Mutating an antibody Fv against a Rhizobium rhizogenes acetyltransferase

The target is an acetyltransferase family protein from Rhizobium rhizogenes, or possibly one domain of it: MPLKQREMIAAQLFVPSEEEIVWIAETLSPVREIGLVTISPHHDGDWREISYQFHPDFWGRGFAIEALAAIIEFAFIHLSDQVLVAETQSANLASRRLLQRLGMSELRRLSRFGSDQIIYSIRR

The starting antibody Fv has these heavy and light variable domains: VH: QVQLVQSGAEVKKPGASVKVSCKASGYGFDEHPINWVRQATGQGLEWMGWIDPEDGDIGYAQKFQGRVTMTRNTSISTAYMELSSLRSEDTAVYYCAREYDYKSPRVLAYWGQGTTVTVSS VL: QSVLTQPPSVSAAPGQKVTISCSGSSSNIGIYHVSWYQQLPGTAPKLLIYDSSKRPSGIPDRFSGSKSGTSATLGITGLQTGDEADYYCGTIDLSRGLEAVFGGGTKLTVL

The predicted pose of the binder on its target:
């Protein structure tokens, strides 16, 4: 059964001297760019962070979770990551729901410039 | 207190579709995803997918991608699972189930009574 | 066919202890917590264990769960004839797009 018949195409960009990888999430029929997913160093932690931005017209359709699951798997299999983190504001309920749907767990909370943040993690 | 009540048994011919309903009560319907699981006679559990009633977001098992559609009607606290292009292998009891809590995705704590779908020529 | 492997059957006398194993992989049990379900004949499954080792309200403490590496175990002590059922483990599988996956089930016979 083709697990990967879904609408994801990733284009990897490497910048010399950085460990940042960017994917463009696209639908397949028709091909449309719907968002970006990035793995990069986390500014407060030891493990790389996954971050994402999806076009609002494509929310609520399973695309974000499909894209993020594929990229987490890629990182664990091909990129040596043992842990990935994601940071979001505690007030950002949509992002928190997405991270929870991915099966990521709350790692810790902190404040940045008066805004409460939650760091989620997933460990292979 | 949490209760999921499913629609009644269905008999279908190959090639048809079936739509099973799951009416929820005893909690805020939009607070927890509903998952669908089926079980053929004498067989194990087979996960089909989930729907989050809050925003309608879905995730389908690859085996059913292209044949399954999960929807909801929040005004009547009801989730739906529709399976198309039915085959005899789709004969099973179909369950809806609510997740335990928001921190435990795909952990199925509250189950409907099941809906028997029979596909025969 | 099952992503998670369980023994097809186990048996023991009333009052004894059994364990039921669930073997997975680094893409499922290695990453995600395990849940366990009891299915009595003719009924819907019932959640016994969540988060690998926690019991929902109403589940007696003679049911226990644990996981280590890519495997999980359900323990049942003080076996009763009412424990005769099918038991399933379940988890999330990252390599299958975050599907829920179940073991093939274990039939427990209390003799």
């Amino acid at each position: 059964m083709p697990l990967k018949q879904r609408e994801m195409i990733a284009a990897q960009l490497f910048v010399p001297s950085e460990e940042e990888i960017v994917w463009i999430a696209e639908t397949l029929s028709p091909v449309r760019e719907i968002g970006l997913v990035t793995i990069s160093p986390h500014h407060d932690g030891d493990w790389r962070e996954i971050s994402y931005q999806f076009h609002p017209d494509f929310w609520g359709r399973g695309f974000a979770i499909e894209a993020l699951a594929a990229i987490i798997e890629f990182a664990f299999i091909h990129l040596s990551d043992q842990v990935l983190v994601a940071e979001t504001q505690s007030a950002n309920l949509a992002s928190r729901r997405l991270l929870q749907r991915l099966g990521m767990s709350e790692l810790r909370r902190l404040s940045r410039f008066g805004s409460d943040q939650i760091i989620y993690s997933i460990r292979r | 207190q949490v209760q999921l009540v499913q629609s009644g048994a269905e008999v279908k011919k190959p090639g048809a579709s079936v739509k099973v309903s799951c009416k929820a009560s005893g909690y805020g319907f939009d607070e927890h995803p509903i998952n669908w699981v089926r079980q053929a006679t004498g067989q194990g559990l087979e996960w089909m997918g989930w729907i989050d009633p809050e925003d309608g977001d879905i995730g389908y098992a690859q085996k059913f991608q292209g044949r399954v559609t999960m929807t909801r009607n929040t005004s009547i606290s009801t989730a739906y699972m529709e399976l198309s292009s039915l085959r005899s292998e789709d004969t099973a009891v179909y369950y809806c189930a609510r997740e335990y809590d928001y921190k435990s995705p795909r952990v199925l704590a509250y189950w409907g009574q099941g809906t028997t779908v029979t596909v025969s020529s | 066919q099952s992503v998670l492997t369980q023994p097809p059957s186990v048996s023991a006398a009333p009052g004894q202890k059994v364990t039921i194993s669930c073997s997975g992989s680094s893409s499922n049990i290695g990453i995600y917590h395990v849940s366990w379900y009891q299915q009595l004949p003719g009924t819907a499954p019932k959640l016994l264990i969540y988060d690998s080792s926690k019991r929902p309200s109403g589940i007696p403490d003679r049911f226990s769960g644990s996981k280590s590496g890519t495997s999980a175990t359900l323990g049942i002590t003080g076996l009763q004839t009412g424990d005769e059922a099918d038991y399933y483990c379940g988890t999330i599988d990252l390599s299958r797009g975050l599907e829920a996956v179940f073991g093939g089930g274990t039939k427990l016979t209390v003799l």

In the starting model, the heavy chain surrounds the target's helical residues Arg97 and Arg101 with acidic and aromatic side chains. The light chain covers a largely nonpolar patch that includes target Ile65, Ala69, Ile72 and Phe76 on a helix and Ile122 on a strand. Numbering runs sequentially along each chain and follows no antibody scheme. All structures and outcomes here are computed predictions, and none has been confirmed by experiment.

1. What happens to the starting design with tyrosine in place of heavy Gly59 in CDR-H2 and leucine in place of light Ile92 in CDR-L3? The modelled interaction gets stronger. Where the glycine has no lasting contact, heavy Tyr59 hydrogen-bonds to target Arg6 and rests against target Arg6, Gly62, Ile65 and Glu66. Light Leu92 only grazes target Gly103. The tyrosine, with a broad ring and a polar tip, probably fills unused space, although the paired change leaves the credit uncertain. This mutant becomes the running best.

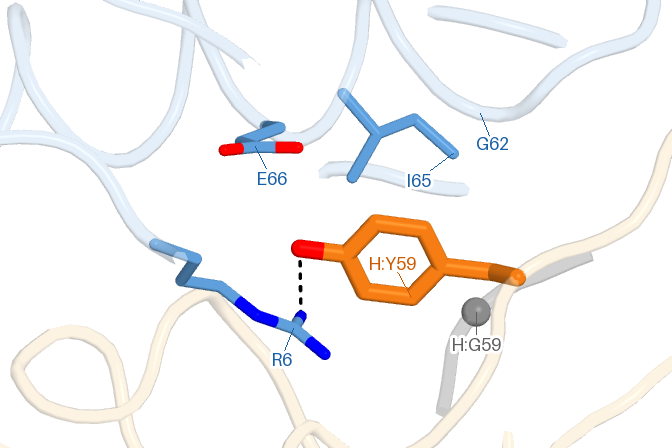
Tyrosine in place of heavy Gly59 beside target Arg6, Gly62, Ile65 and Glu66, with the old residue gray, the new one orange and the target's residues blue. Only one of the repeated predictions is pictured each time, with dashes for its possible hydrogen bonds; the text follows the consensus of the predictions, so the two can differ.

2. How does the running best respond to tyrosine in place of heavy Asp52 in CDR-H2 and lysine in place of light Leu94 in CDR-L3? The mutant is expected to be a far weaker binder and is set aside. Heavy Asp52 forms a salt bridge with target Arg101, and light Leu94 lies along target Ala69, Ile72, Glu73 and Phe76. The mutant cannot be placed reliably, so its contacts are unknown. Losing a charge pair and putting a charge on a mostly nonpolar surface are both plausible costs.

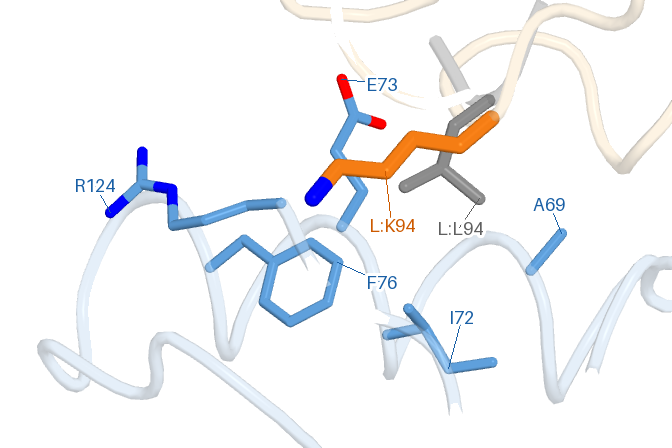
Lysine in place of light Leu94, laid onto the earlier design's pose, with target Ala69, Ile72, Glu73, Phe76 and Arg124.

3. What is the effect of glycine in place of heavy Arg106 in CDR-H3? The mutation is expected to enhance affinity and is carried forward. The arginine's hydrogen bond to the backbone of target Arg101 disappears, and the glycine makes no steady contact. Meanwhile, target Arg101 changes salt-bridge partners, leaving heavy Asp52 and Asp55 for heavy Glu99. Removing a bulky positive neighbor may let this new pair form, outweighing the lost bonds.

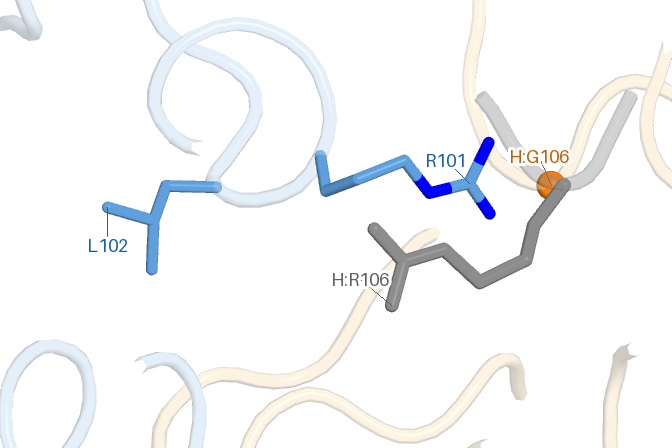
Glycine in place of heavy Arg106, with target Arg101 and Leu102.

4. What follows from isoleucine in place of heavy Trp50 in CDR-H2 and asparagine in place of heavy Tyr102 in CDR-H3? The modelled interaction gets much weaker, and the running best stands. The tryptophan presses against target Ile65 and Arg101, and the tyrosine against target Gln100. Their smaller replacements only brush target Arg101 and Gln100, respectively. Lost aromatic surface is the likely cause, but the cost cannot be divided between the mutations.

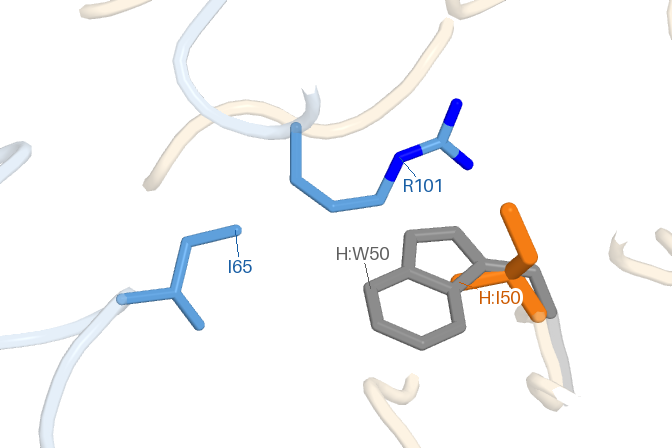
Isoleucine in place of heavy Trp50, with target Ile65 and Arg101.

5. How does a mutant fare with aspartate in place of light Ser27 in CDR-L1 and tyrosine in place of light Leu94? It is expected to be a much weaker binder and is dropped. The serine sits at the fringe of target Glu73, while the leucine fits against target Ala69, Ile72 and Glu73. No dependable arrangement emerges for the mutant. The aspartate might repel target Glu73, and the tyrosine might be too bulky for the leucine's place.

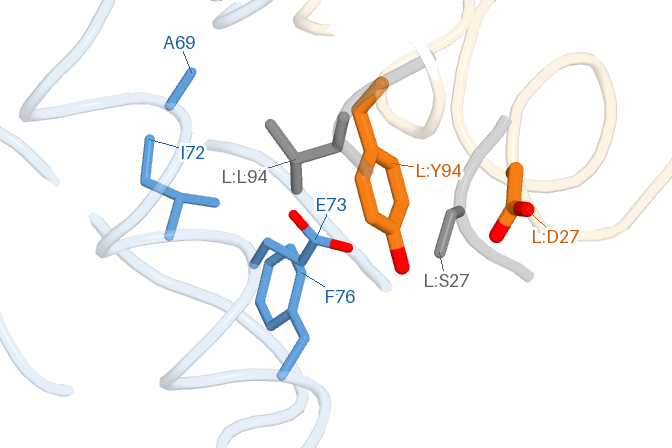
Tyrosine in place of light Leu94 and aspartate in place of light Ser27, with target Ala69, Ile72, Glu73 and Phe76.

6. What does arginine in place of light Tyr32 in CDR-L1 do? It is expected to reduce affinity sharply, so the tyrosine stays. Light Tyr32 hydrogen-bonds to the backbone of target Leu102 and lies over target Gly103 and Ile122. With arginine, the model finds no trustworthy binding position. This lone mutation shows that the position matters, probably because a flexible, charged chain cannot reproduce the ring's packing and hydroxyl placement.

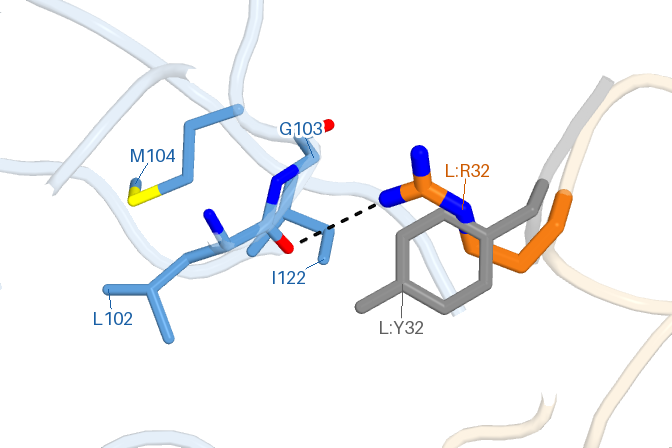
Arginine in place of light Tyr32, with target Leu102, Gly103, Met104 and Ile122.

7. What comes of valine in place of heavy Pro33 in CDR-H1 and arginine in place of heavy Tyr102? The modelled interaction gets stronger, and both mutations join the running best. The valine packs against target Arg101, which the proline hardly reaches. The arginine gives up the tyrosine's contact with target Gln100 and sits near the like charge of target Arg97, which loses its salt bridge to heavy Asp52. The valine's packing may outweigh these apparent costs, but the contacts do not fully explain the gain.

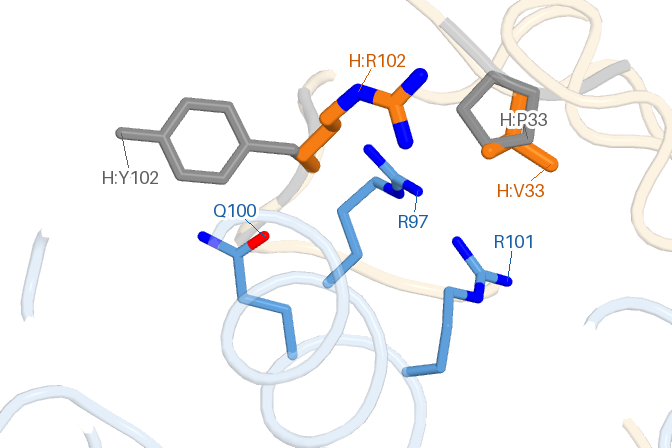
Arginine in place of heavy Tyr102 and valine in place of heavy Pro33, with target Arg97, Gln100 and Arg101.

8. How does tyrosine in place of heavy Glu99 in CDR-H3 affect the design? The mutant is expected to be a far weaker binder and is not kept. The glutamate's salt bridge to target Arg101 is lost, and the tyrosine finds no steady partner. Heavy Val33 also loses contact with target Arg101, as does light Ile31 with target Arg124. Heavy Asp52 and Asp57 now pair with target Arg101 without making up the loss, suggesting that the location of the negative charge matters.

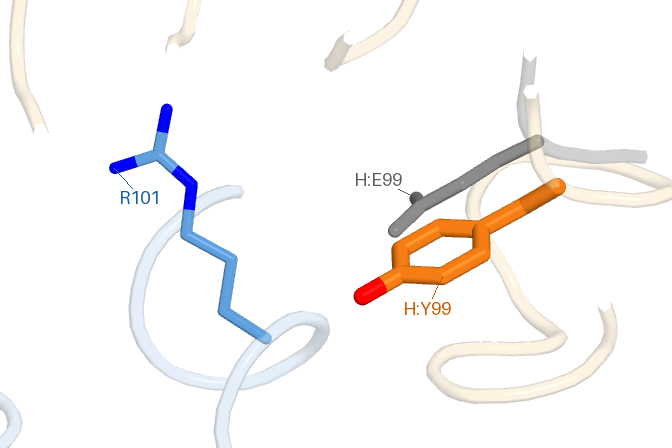
Tyrosine in place of heavy Glu99, with target Arg101.

9. What happens with threonine in place of both heavy Asp55 and heavy Tyr59 in CDR-H2? The modelled interaction gets weaker, leaving the running best unchanged. Heavy Thr55 lacks the aspartate's salt bridge to target Arg97. Heavy Thr59 still meets target Ile65 but no longer reaches target Arg6 or Gly62. Target Arg101 also trades heavy Glu99 and Val33 for heavy Asp52 and Asp57. Any of these changes could contribute.

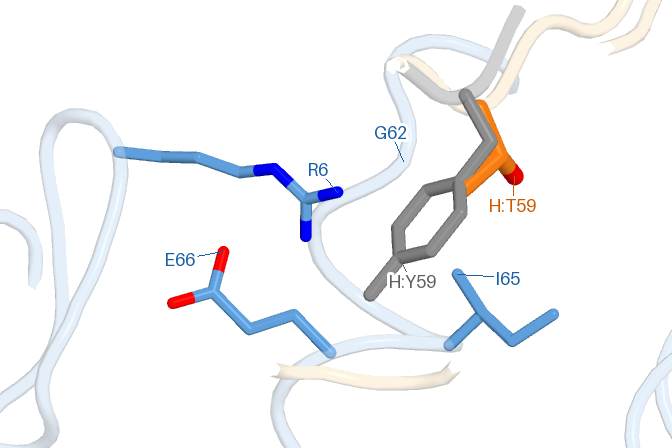
Threonine in place of heavy Tyr59, with target Arg6, Gly62, Ile65 and Glu66.

10. What results from glycine in place of heavy Tyr59 and lysine in place of heavy Arg102? The pair is expected to reduce affinity and is discarded. Glycine forfeits the hydrogen bond to target Arg6 and the packing against target Arg6, Gly62 and Ile65. Lysine, like arginine, leaves a positive charge near target Arg97. The missing ring therefore seems the likelier cause, though it is not tested alone.

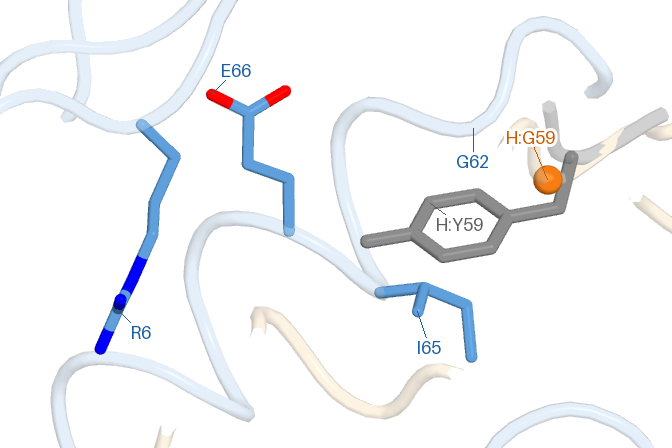
Glycine in place of heavy Tyr59, with target Arg6, Gly62, Ile65 and Glu66.

11. What if tyrosine in place of heavy Glu99 is combined with valine in place of light Leu98 in CDR-L3? The modelled interaction gets weaker, and neither mutation is kept. The salt bridge from heavy Glu99 to target Arg101 is again lost, while the valine keeps the leucine's contact with target Leu102 but not Ile65. The drop is smaller than with the tyrosine alone, hinting that a shorter side chain at light position 98 helps.

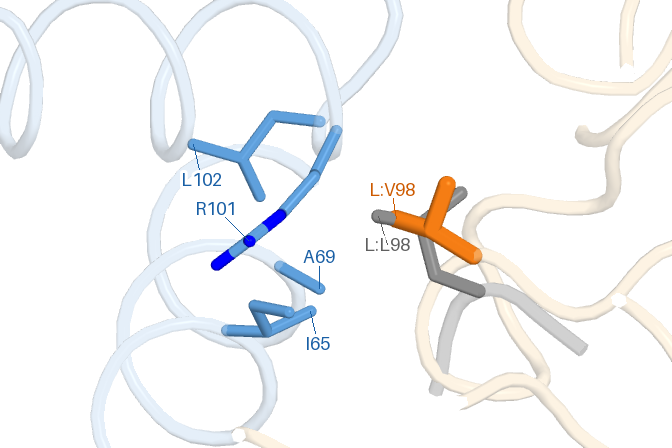
Valine in place of light Leu98, with target Ile65, Ala69, Arg101 and Leu102.

12. What is the effect of tryptophan in place of light Arg96 in CDR-L3? The modelled interaction stays about the same, and the running best keeps its arginine. That residue only skims target Arg6, and the tryptophan hydrogen-bonds to target Arg6 through its own backbone. The large ring finds nothing to rest on, so this side chain appears to matter little.

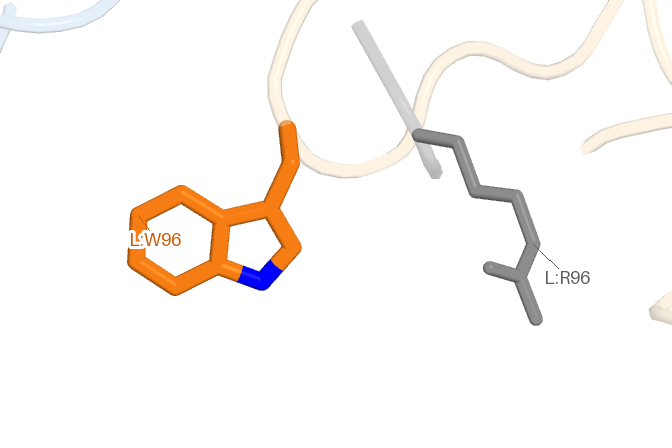
Tryptophan in place of light Arg96, with no target residue near enough to be drawn.

13. How does the design fare with alanine in place of light Leu98? It is expected to be a stronger binder and becomes the running best. The leucine packs against target Ile65 and Leu102, whereas the alanine only lightly meets target Ala69, Arg101 and Leu102. Elsewhere, heavy Arg102 gains packing against target Arg97. The local contacts do not explain the gain, but a small side chain may let the surfaces settle together, which would fit the valine result.

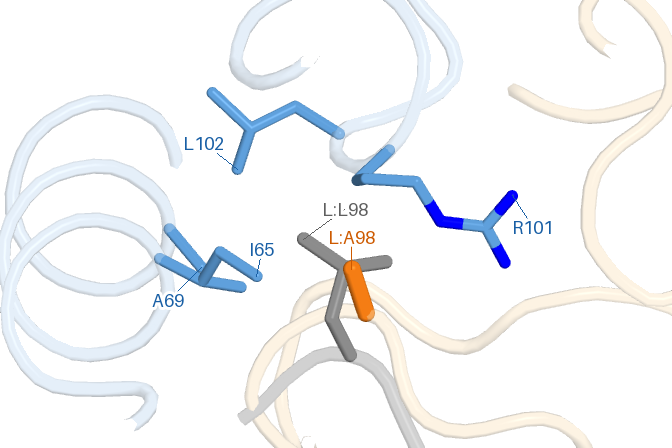
Alanine in place of light Leu98, with target Ile65, Ala69, Arg101 and Leu102.

14. What comes of phenylalanine in place of light Leu92 and aspartate in place of light Leu94? Together they are expected to reduce affinity greatly, and both are dropped. Light Leu92 has only glancing contact with target Arg101 and Gly103, while light Leu94 covers target Ala69, Ile72, Glu73 and Phe76. The mutant's placement is too uncertain to read contacts from. Aspartate would put a negative charge on nonpolar surface beside target Glu73, and phenylalanine might crowd the interface.

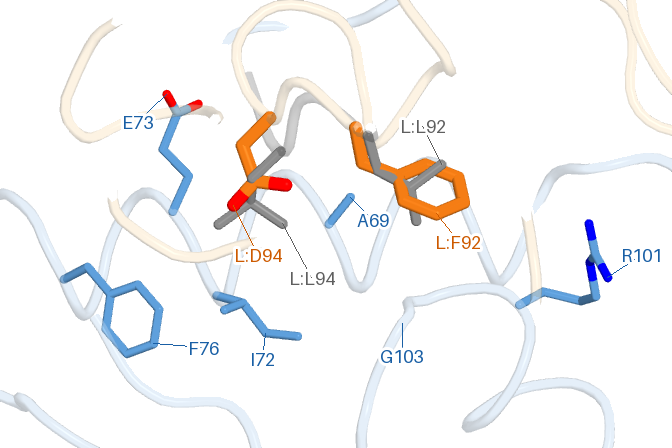
Aspartate in place of light Leu94 and phenylalanine in place of light Leu92, laid onto the earlier design's pose, with target Ala69, Ile72, Glu73, Phe76, Arg101 and Gly103.

The best design overall is mutant 13, which has a confidently predicted interface and is expected to be a far stronger binder than the start. It carries heavy Val33, Tyr59, Arg102 and Gly106 with light Leu92 and Ala98: VH: QVQLVQSGAEVKKPGASVKVSCKASGYGFDEHVINWVRQATGQGLEWMGWIDPEDGDIYYAQKFQGRVTMTRNTSISTAYMELSSLRSEDTAVYYCAREYDRKSPGVLAYWGQGTTVTVSS VL: QSVLTQPPSVSAAPGQKVTISCSGSSSNIGIYHVSWYQQLPGTAPKLLIYDSSKRPSGIPDRFSGSKSGTSATLGITGLQTGDEADYYCGTLDLSRGAEAVFGGGTKLTVL

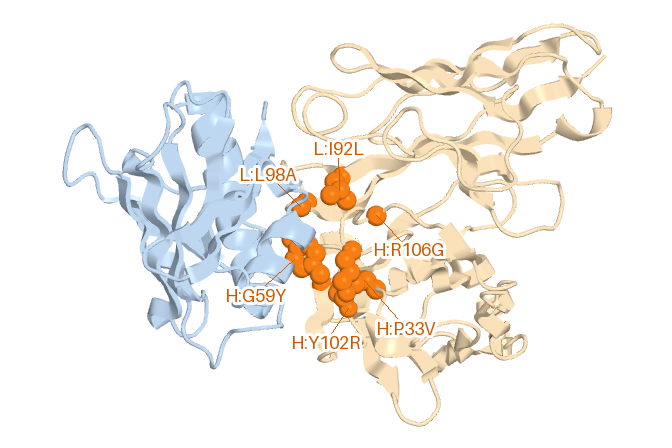
The whole final complex, with the target pale blue, the binder pale orange and the side chains that differ from the start as orange spheres.

The predictions favor a binder that meets target Arg101 with an acid at heavy position 99 and with packing from heavy Trp50 and Val33, while acidic CDR-H2 residues such as heavy Glu54 pair with target Arg97. They favor tyrosines where a ring can both pack and hydrogen-bond: heavy 59 by target Arg6 and Ile65, and light 32 by target Leu102, Gly103 and Ile122. The target's helix face from Ala69 to Phe76 suits a medium, nonpolar side chain such as leucine at light 94. Small residues are preferred at heavy 106 and light 98, even at the price of direct contacts.

The clearest changes to avoid are exchanging the acid at heavy 99 for a neutral ring, or the ring at light 32 for a positive charge. Charged or bulky residues at light 94 and smaller ones at heavy 50 or 59 also look unfavorable, although that evidence comes only from paired mutations.